# Minibinder mutants against a Chloroflexota response regulator

The target is a DNA-binding response regulator from Chloroflexota.

Target sequence: MTPEPPLRVLIVAGDPLARAGLAALLADRPDCRLVGQVGEDEDLAAALALYRPDVVVWDWGWEAELPPSAAMADAFEDFPVVVLLSDTNHVREAWAAGARGLLSRRVAPAHLMTALRAVAGGLVVLDSDWADVLRPPEPLPFPPLIEALTPREPDVLQLLAQGLSNRAIAYRLDISQHTVKTHVNAIITKLGAQNRTEAAVRATQMGLTWL

Starting binder, the first reference: MTRVALVSVEGEEYETERNGLAYQYYIFEARFRDEDTGSEPTFVFIQPASSASVDEVIAQLLDIADRSRR

Modelled complex:
Amino acid sequence: MTPEPPLRVLIVAGDPLARAGLAALLADRPDCRLVGQVGEDEDLAAALALYRPDVVVWDWGWEAELPPSAAMADAFEDFPVVVLLSDTNHVREAWAAGARGLLSRRVAPAHLMTALRAVAGGLVVLDSDWADVLRPPEPLPFPPLIEALTPREPDVLQLLAQGLSNRAIAYRLDISQHTVKTHVNAIITKLGAQNRTEAAVRATQMGLTWL
Amino acid sequence: MTRVALVSVEGEEYETERNGLAYQYYIFEARFRDEDTGSEPTFVFIQPASSASVDEVIAQLLDIADRSRR
């Protein structure tokens, strides 16, 4: 029941009217704190360094070309950025820049906050109307599963990675040791491992288990 | 503040191959209802398997909806 601190948001928008509108929209919300605003002629890198926001909202929605800049690259590399677009014309450019969220400029305030929270929490968020324009991002460089785990196998794998014996796993999951052995062998095969110890190591390296 | 409710989450396990290696990640479509206007936009969430589990993503989405109700 601990209240979360408000989400610290930086607004970037070249158009002063759009910037003021975003600021007004967010300022009236107890679940976020507007830490700053950056316009066309202002130093974005300095603002990022000063405010260190949890998330950046960047309005790209007007027709002016967006020249690449070092400040733009720094923002996308160091902070989660949600880009607001008026249509699909710049979706690929925003994605290629590293945006963690791509939303319509018409997004309702409550849904904007939903997206900002998700992006600050590490998710990638897309307006569903625009997801078809993009291919899914490539996965991390670690090799994933050769074959997907069945619904029970993640429970078994978690305990296996903790070093529990088949007997201990069976006790914890209230299933037979024979059933556990069947799951362990399937997991070893699906991870491309030679034995259960290698499977546990690969699962940890692939991020398939919790510590 | 405006409240949202998580109406639905549909997840799809997606696998791709690069350089002979299989990669797995999850794509979720989640609808959130704005309880004041009734709008229910759908958002697509993408997570590599190495960065978060399905349960963590679902927990994050539920937490977002729960916070809106406070």

All structures and outcomes here are computed predictions, and none has been tested experimentally.

## 1. A22D + Y23I

Predicted binding is essentially unchanged with A22D + Y23I. Both positions lie on the binder's second strand and make no lasting target contact before or after the swaps. The pose shifts, but the reference stands.

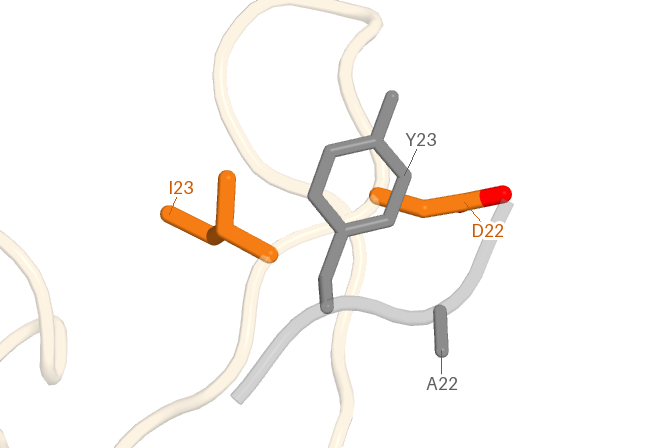
A22D and Y23I in overlay, with old side chains gray, new ones orange and no target residue (blue in close-ups) near enough to draw. These views use one predicted model apiece and draw its polar contacts as dashes; some don't hold up in repeat predictions, and the text doesn't count them.

## 2. F45P + I46V

F45P + I46V reduces predicted binding, and no reliable pose emerges. On the binder's third strand, Phe45 rests against target Ala118, Leu123 and Val125, while Ile46 pairs its backbone with target Val124. Proline removes the aromatic ring and suits strands poorly, so it is the likelier cause, though the swaps are not separated.

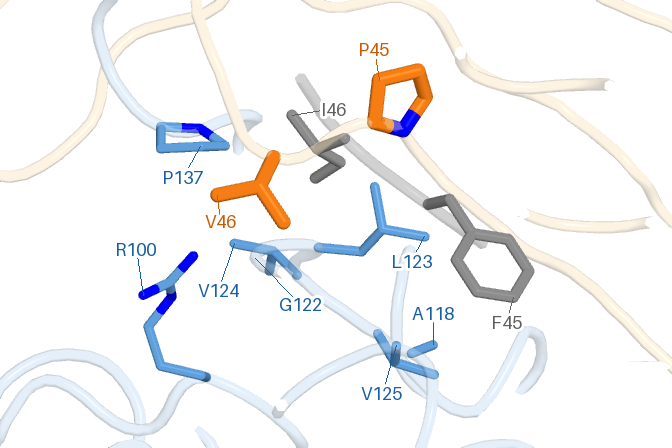
F45P and I46V in overlay, beside target Ala118, Leu123, Val124 and Val125.

## 3. E13I + F32H

The E13I + F32H mutant is less likely to bind, by the model, which cannot place it with confidence. Binder Glu13 has no stable target contact, but Phe32, on the second strand, lies against target Thr114. A more polar histidine may suit that contact less well, although E13I could also contribute.

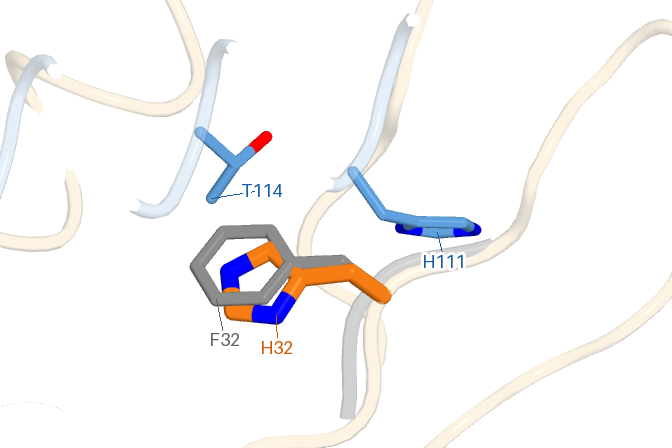
F32H in overlay, near target His111 and Thr114.

## 4. L21V + T42D + S50N

Predicted binding improves with L21V + T42D + S50N, which becomes the reference. On the third strand, binder Asp42 keeps threonine's backbone hydrogen bonds to target Ser128, and neither Val21 nor Asn50 has a lasting contact. As the pose shifts, binder Ser39 gains a hydrogen bond to target His111, Ile46 meets target Leu134, and Phe45 leaves target Leu123. No single swap can be credited.

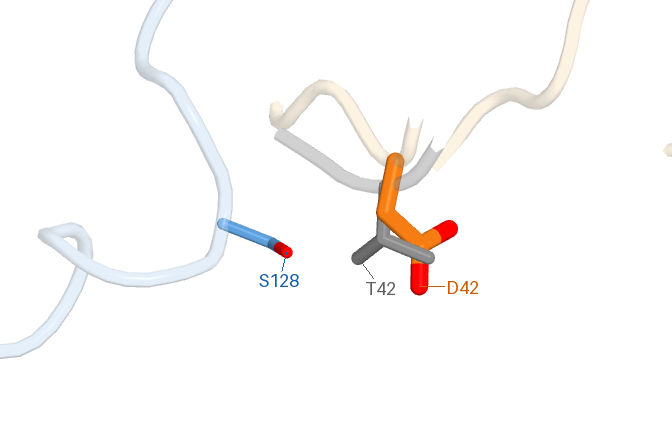
T42D beside target Ser128.

## 5. D34L

D34L sharply reduces predicted binding and leaves the pose uncertain. Binder Asp34, on the second strand, touches target Ala110. Leucine might seem a natural partner for alanine, so this contact does not explain the loss. The aspartate may instead help shape the binder locally.

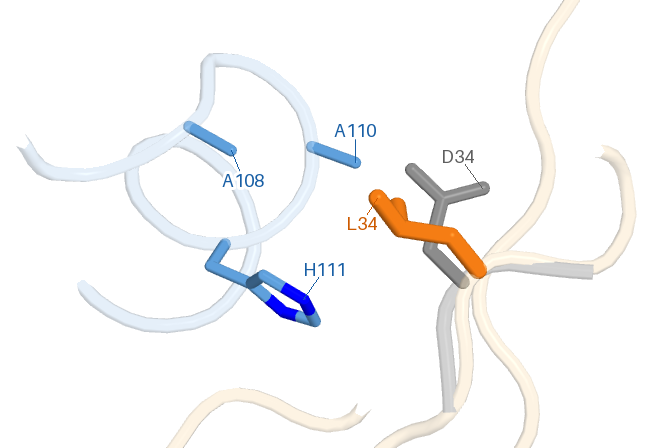
D34L in overlay, near target Ala108, Ala110 and His111.

## 6. Y25V

With Y25V the binder is more likely to bind, by the model, and the swap is carried forward. Neither the reference's tyrosine nor the new valine holds a target contact. Elsewhere, binder Glu17 reaches target Pro136 and binder Tyr14 leaves target Arg135. The benefit is presumably indirect, perhaps reflecting how well valine fits a strand.

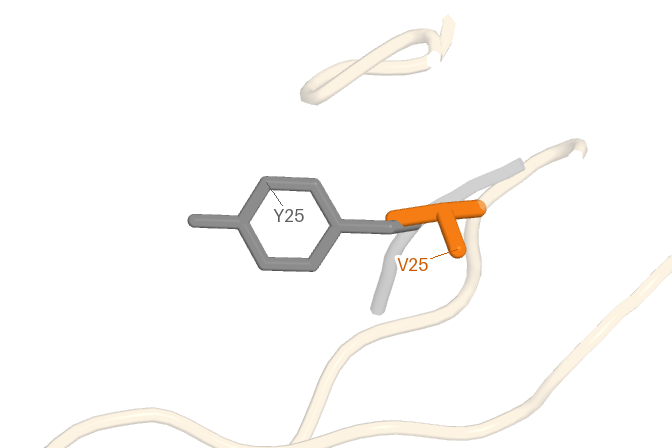
Y25V, with no target residue near enough to draw.

## 7. V57Y

Predicted binding falls steeply with V57Y, and no dependable pose remains. Val57, on the binder's helix, makes a hydrophobic contact with target Leu123. Tyrosine is much larger and carries a hydroxyl, so it probably crowds this contact or the binder's own core.

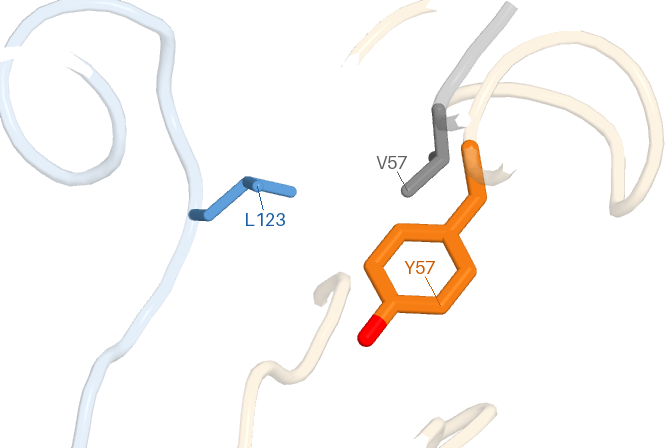
V57Y beside target Leu123.

## 8. R18Y

R18Y makes the binder much less likely to bind, by the model, with no clear placement on the target. From the binder's first strand, Arg18 hydrogen-bonds to the backbone of target Trp95, Gly98 and Ala99 and lies along Trp95 and Gly98. Arginine can donate to several backbone carbonyls from one flexible side chain, which tyrosine probably cannot match.

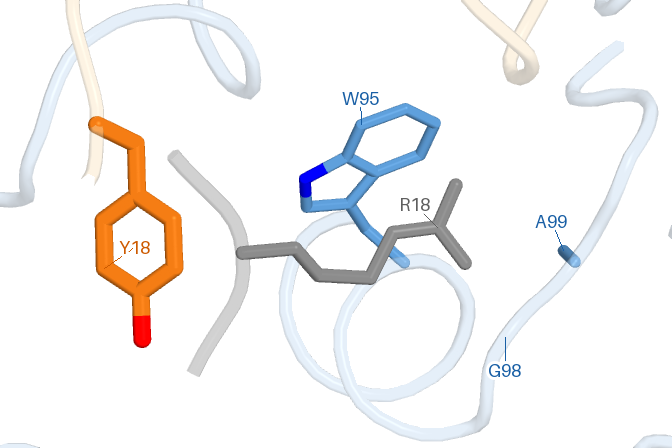
R18Y in overlay, near target Trp95, Gly98 and Ala99.

## 9. M1L + D42S

M1L + D42S leaves predicted binding about level, and the reference is retained. Binder Leu1 only grazes target Arg29, whereas methionine touches target Pro30 and Asp31. Binder Ser42 preserves the backbone bonds to target Ser128, as threonine and aspartate do, suggesting that the main chain matters most here.

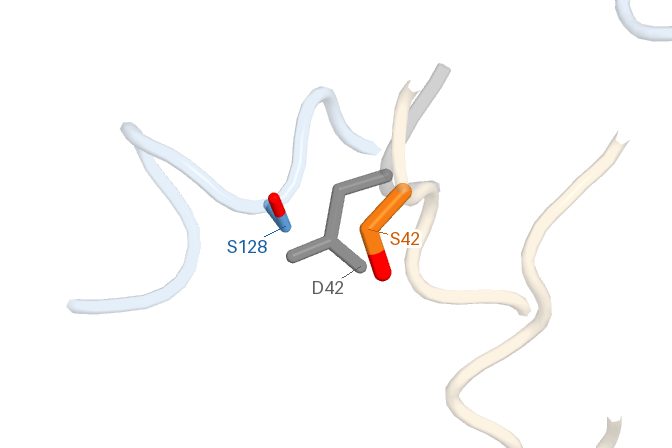
D42S beside target Ser128.

## 10. E12R + F43W

The model rates E12R + F43W more likely to bind, making it the new reference. Binder position 12 has no lasting contact with either charge. On the third strand, Trp43 keeps phenylalanine's contacts with target Leu103, His111 and Val125 and extends to Val107, Thr114, Ala115 and Asp127. The larger ring plausibly fills this mostly hydrophobic pocket better, though E12R may share in the gain.

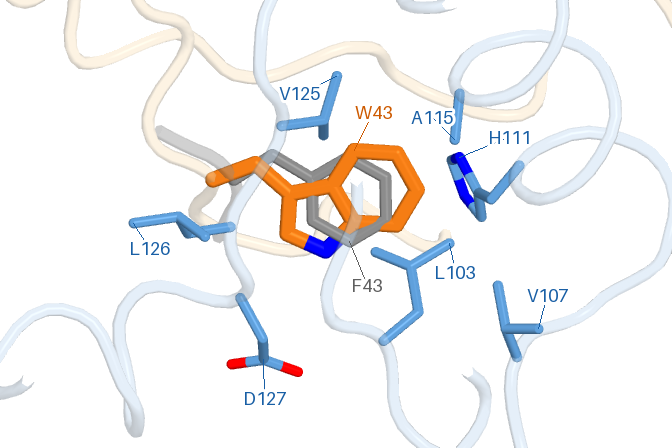
F43W among target Leu103, Val107, His111, Ala115, Val125, Leu126 and Asp127.

## 11. R18N + W43L + R67K

Predicted binding is greatly reduced by R18N + W43L + R67K, and the pose becomes unreliable. All three binder side chains shrink at contact sites. Asn18 may fall short of the target backbone around Trp95, Leu43 offers the pocket less surface, and Lys67 replaces a helix arginine that forms a salt bridge with target Glu4. Their shares of the loss are unknown.

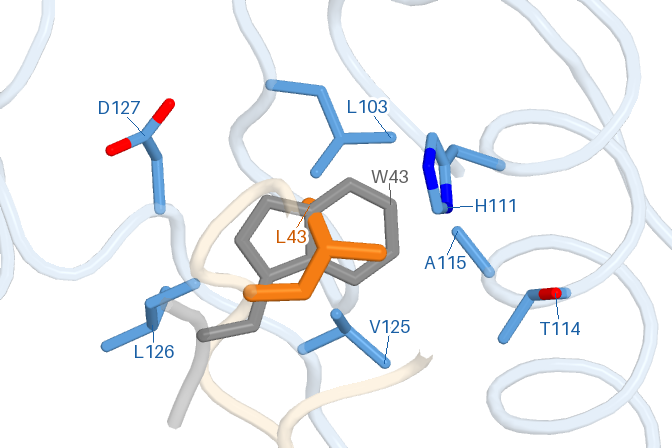
W43L in overlay, among target Leu103, His111, Thr114, Ala115 and Val125.

## 12. T16G

T16G has no clear effect on predicted binding and is not adopted. On the binder's first strand, Thr16 touches target Leu134 and hydrogen-bonds to its backbone. Glycine gives up both interactions, and binder Arg18 loses its bonds to target Trp95 and Ala99. These particular contacts therefore appear dispensable in this design.

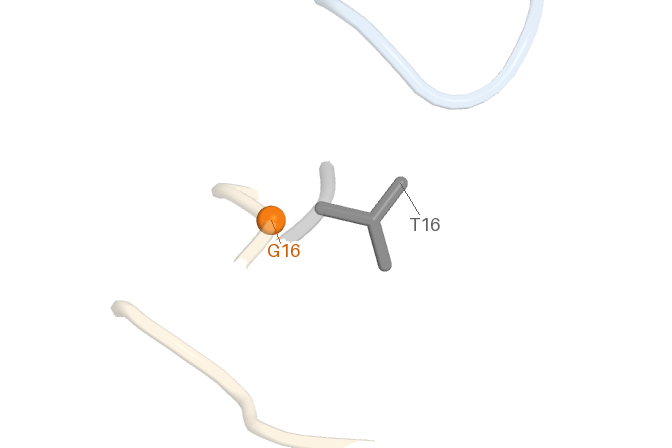
T16G in overlay, with no target residue near enough to draw.

## 13. E29K + P48L

E29K + P48L improves predicted binding and takes over as the reference. Unlike the glutamate it replaces, binder Lys29 reaches target Leu211 from the second strand. In the loop after the third strand, Pro48 only skims target Gly122, Leu123 and Val124, whereas Leu48 settles against Trp95 and Val124. Both swaps add packing, so either may drive the gain, which comes despite binder Gln60 losing its hydrogen bond to target Gly121.

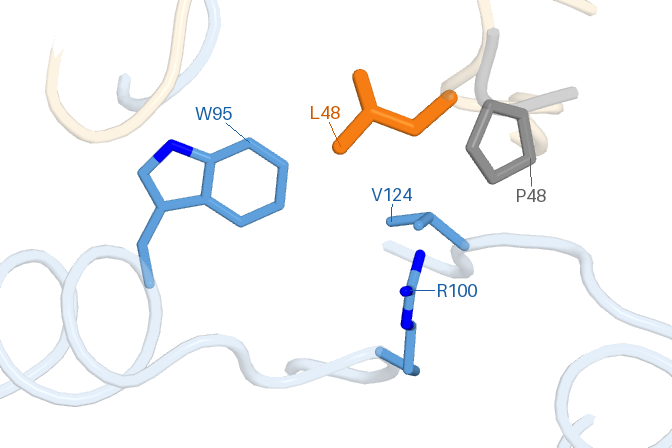
P48L in overlay, near target Trp95, Arg100 and Val124.

## 14. S39T + F45V

The S39T + F45V mutant is far less likely to bind, by the model. Binder loop residue Ser39 hydrogen-bonds to target His111, which Thr39 merely brushes. Binder Val45 touches target Leu123 but gives up phenylalanine's contacts with Ala118 and Val125. Together with mutant 2, this suggests that position 45 needs a large hydrophobic group, although neither mutant isolates it.

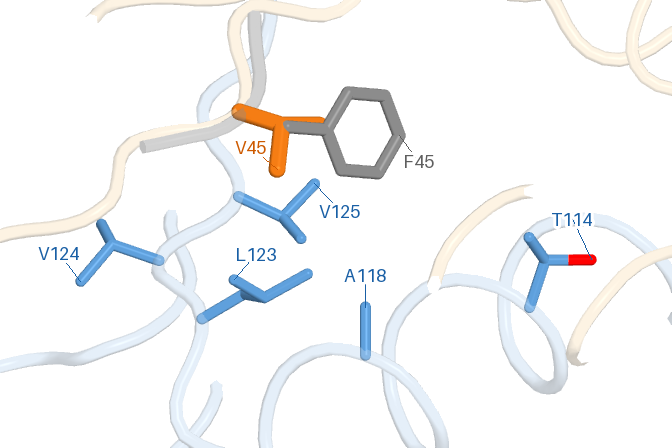
F45V near target Thr114, Ala118, Leu123, Val124 and Val125.

## 15. V4L + E15R + Y23I

V4L + E15R + Y23I causes a large drop in predicted binding, with no trustworthy pose. Binder Val4 only grazes target Ala110, His111 and Thr114, Glu15 skims target Leu134, and Tyr23 has no lasting contact. Such light contacts do not explain the result. Y23I is tolerated in mutant 1, which points tentatively to the first-strand swaps.

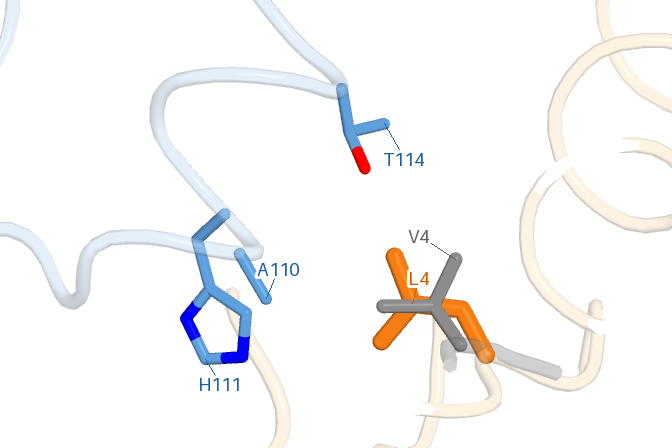
V4L near target Ala110, His111 and Thr114.

## 16. E15R + T16G + V44I

Predicted binding is reduced with E15R + T16G + V44I. The pose shifts, and binder positions 14, 15, 16 and 27 all lose touch with target Leu134. On the third strand, binder Ile44 keeps the backbone pairing with target Leu126 but moves its packing from that residue to Ser128. T16G alone is neutral in an earlier reference, so it seems unlikely to be the sole cause.

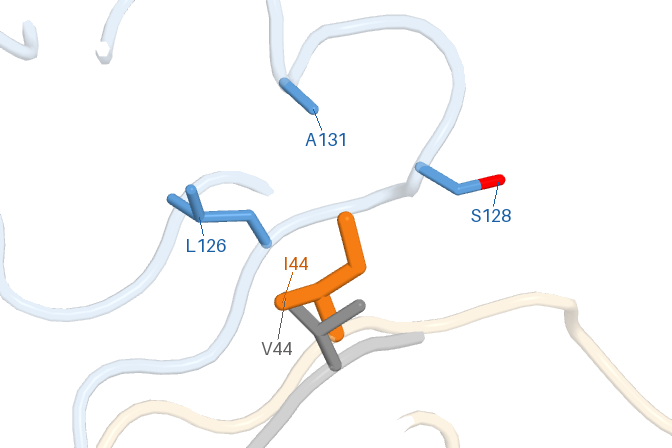
V44I in overlay, near target Leu126, Ser128 and Ala131.

## 17. V44I

V44I alone leaves predicted binding roughly unchanged, and the reference stays. Binder Ile44 again pairs with the backbone of target Leu126 and leans on Ser128, so either branched side chain appears to fit. The loss in mutant 16 thus probably stems from E15R or from the combination of swaps.

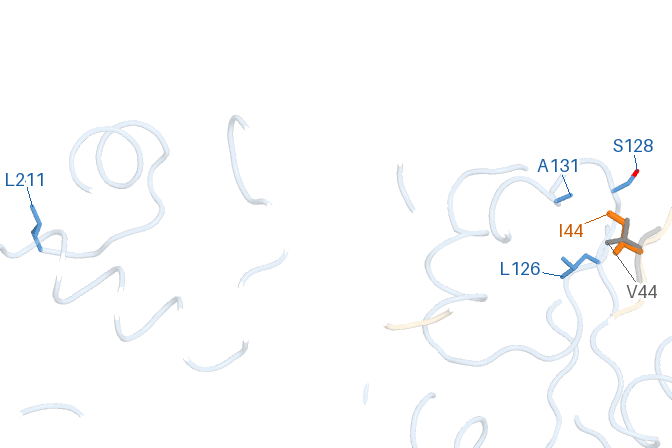
V44I near target Leu126, Ser128, Ala131 and Leu211.

## Best design

Mutant 13 is the best overall and is far more likely to bind than the starting design, by the model, with a confidently predicted interface. It carries E12R + L21V + Y25V + E29K + T42D + F43W + P48L + S50N.

Final sequence: MTRVALVSVEGREYETERNGVAYQVYIFKARFRDEDTGSEPDWVFIQLANSASVDEVIAQLLDIADRSRR

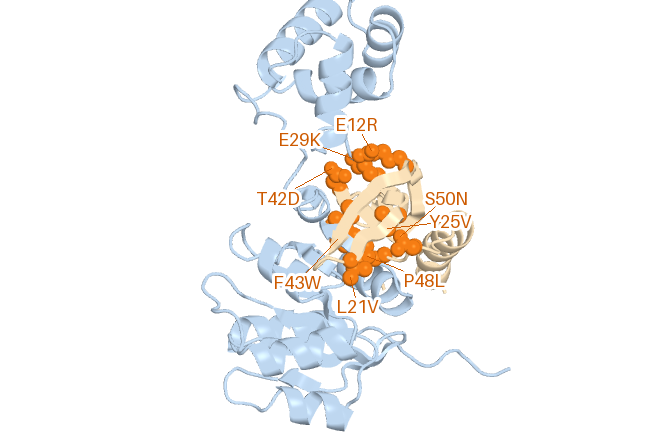
The final complex, with the target pale blue, the binder pale orange and side chains that differ from the start as orange spheres.

## What the predictions favor

The predictions favor a binder strand whose positions 42, 44 and 46 pair with the backbone of target Ser128, Leu126 and Val124. Position 42 accepts threonine, aspartate or serine, and position 44 valine or isoleucine. The favored designs, though these residues are only varied alongside others, have tryptophan at 43 in the pocket around target Leu103, His111 and Val125, phenylalanine at 45 over target Ala118 and Val125, and leucine at 48 against target Trp95 and Val124.

Around this strand, the model prefers binder Arg18 at the target backbone near Trp95, a compact Val57 against target Leu123, Asp34, and valine over tyrosine at 25. Binder Phe32, Ser39 and Arg67 also make contacts that appear worth keeping.

Predicted binding suffers with tyrosine at binder position 18 or 57 and with leucine at 34. Combined swaps also argue, less firmly, against proline or valine at 45, leucine at 43 and arginine at 15.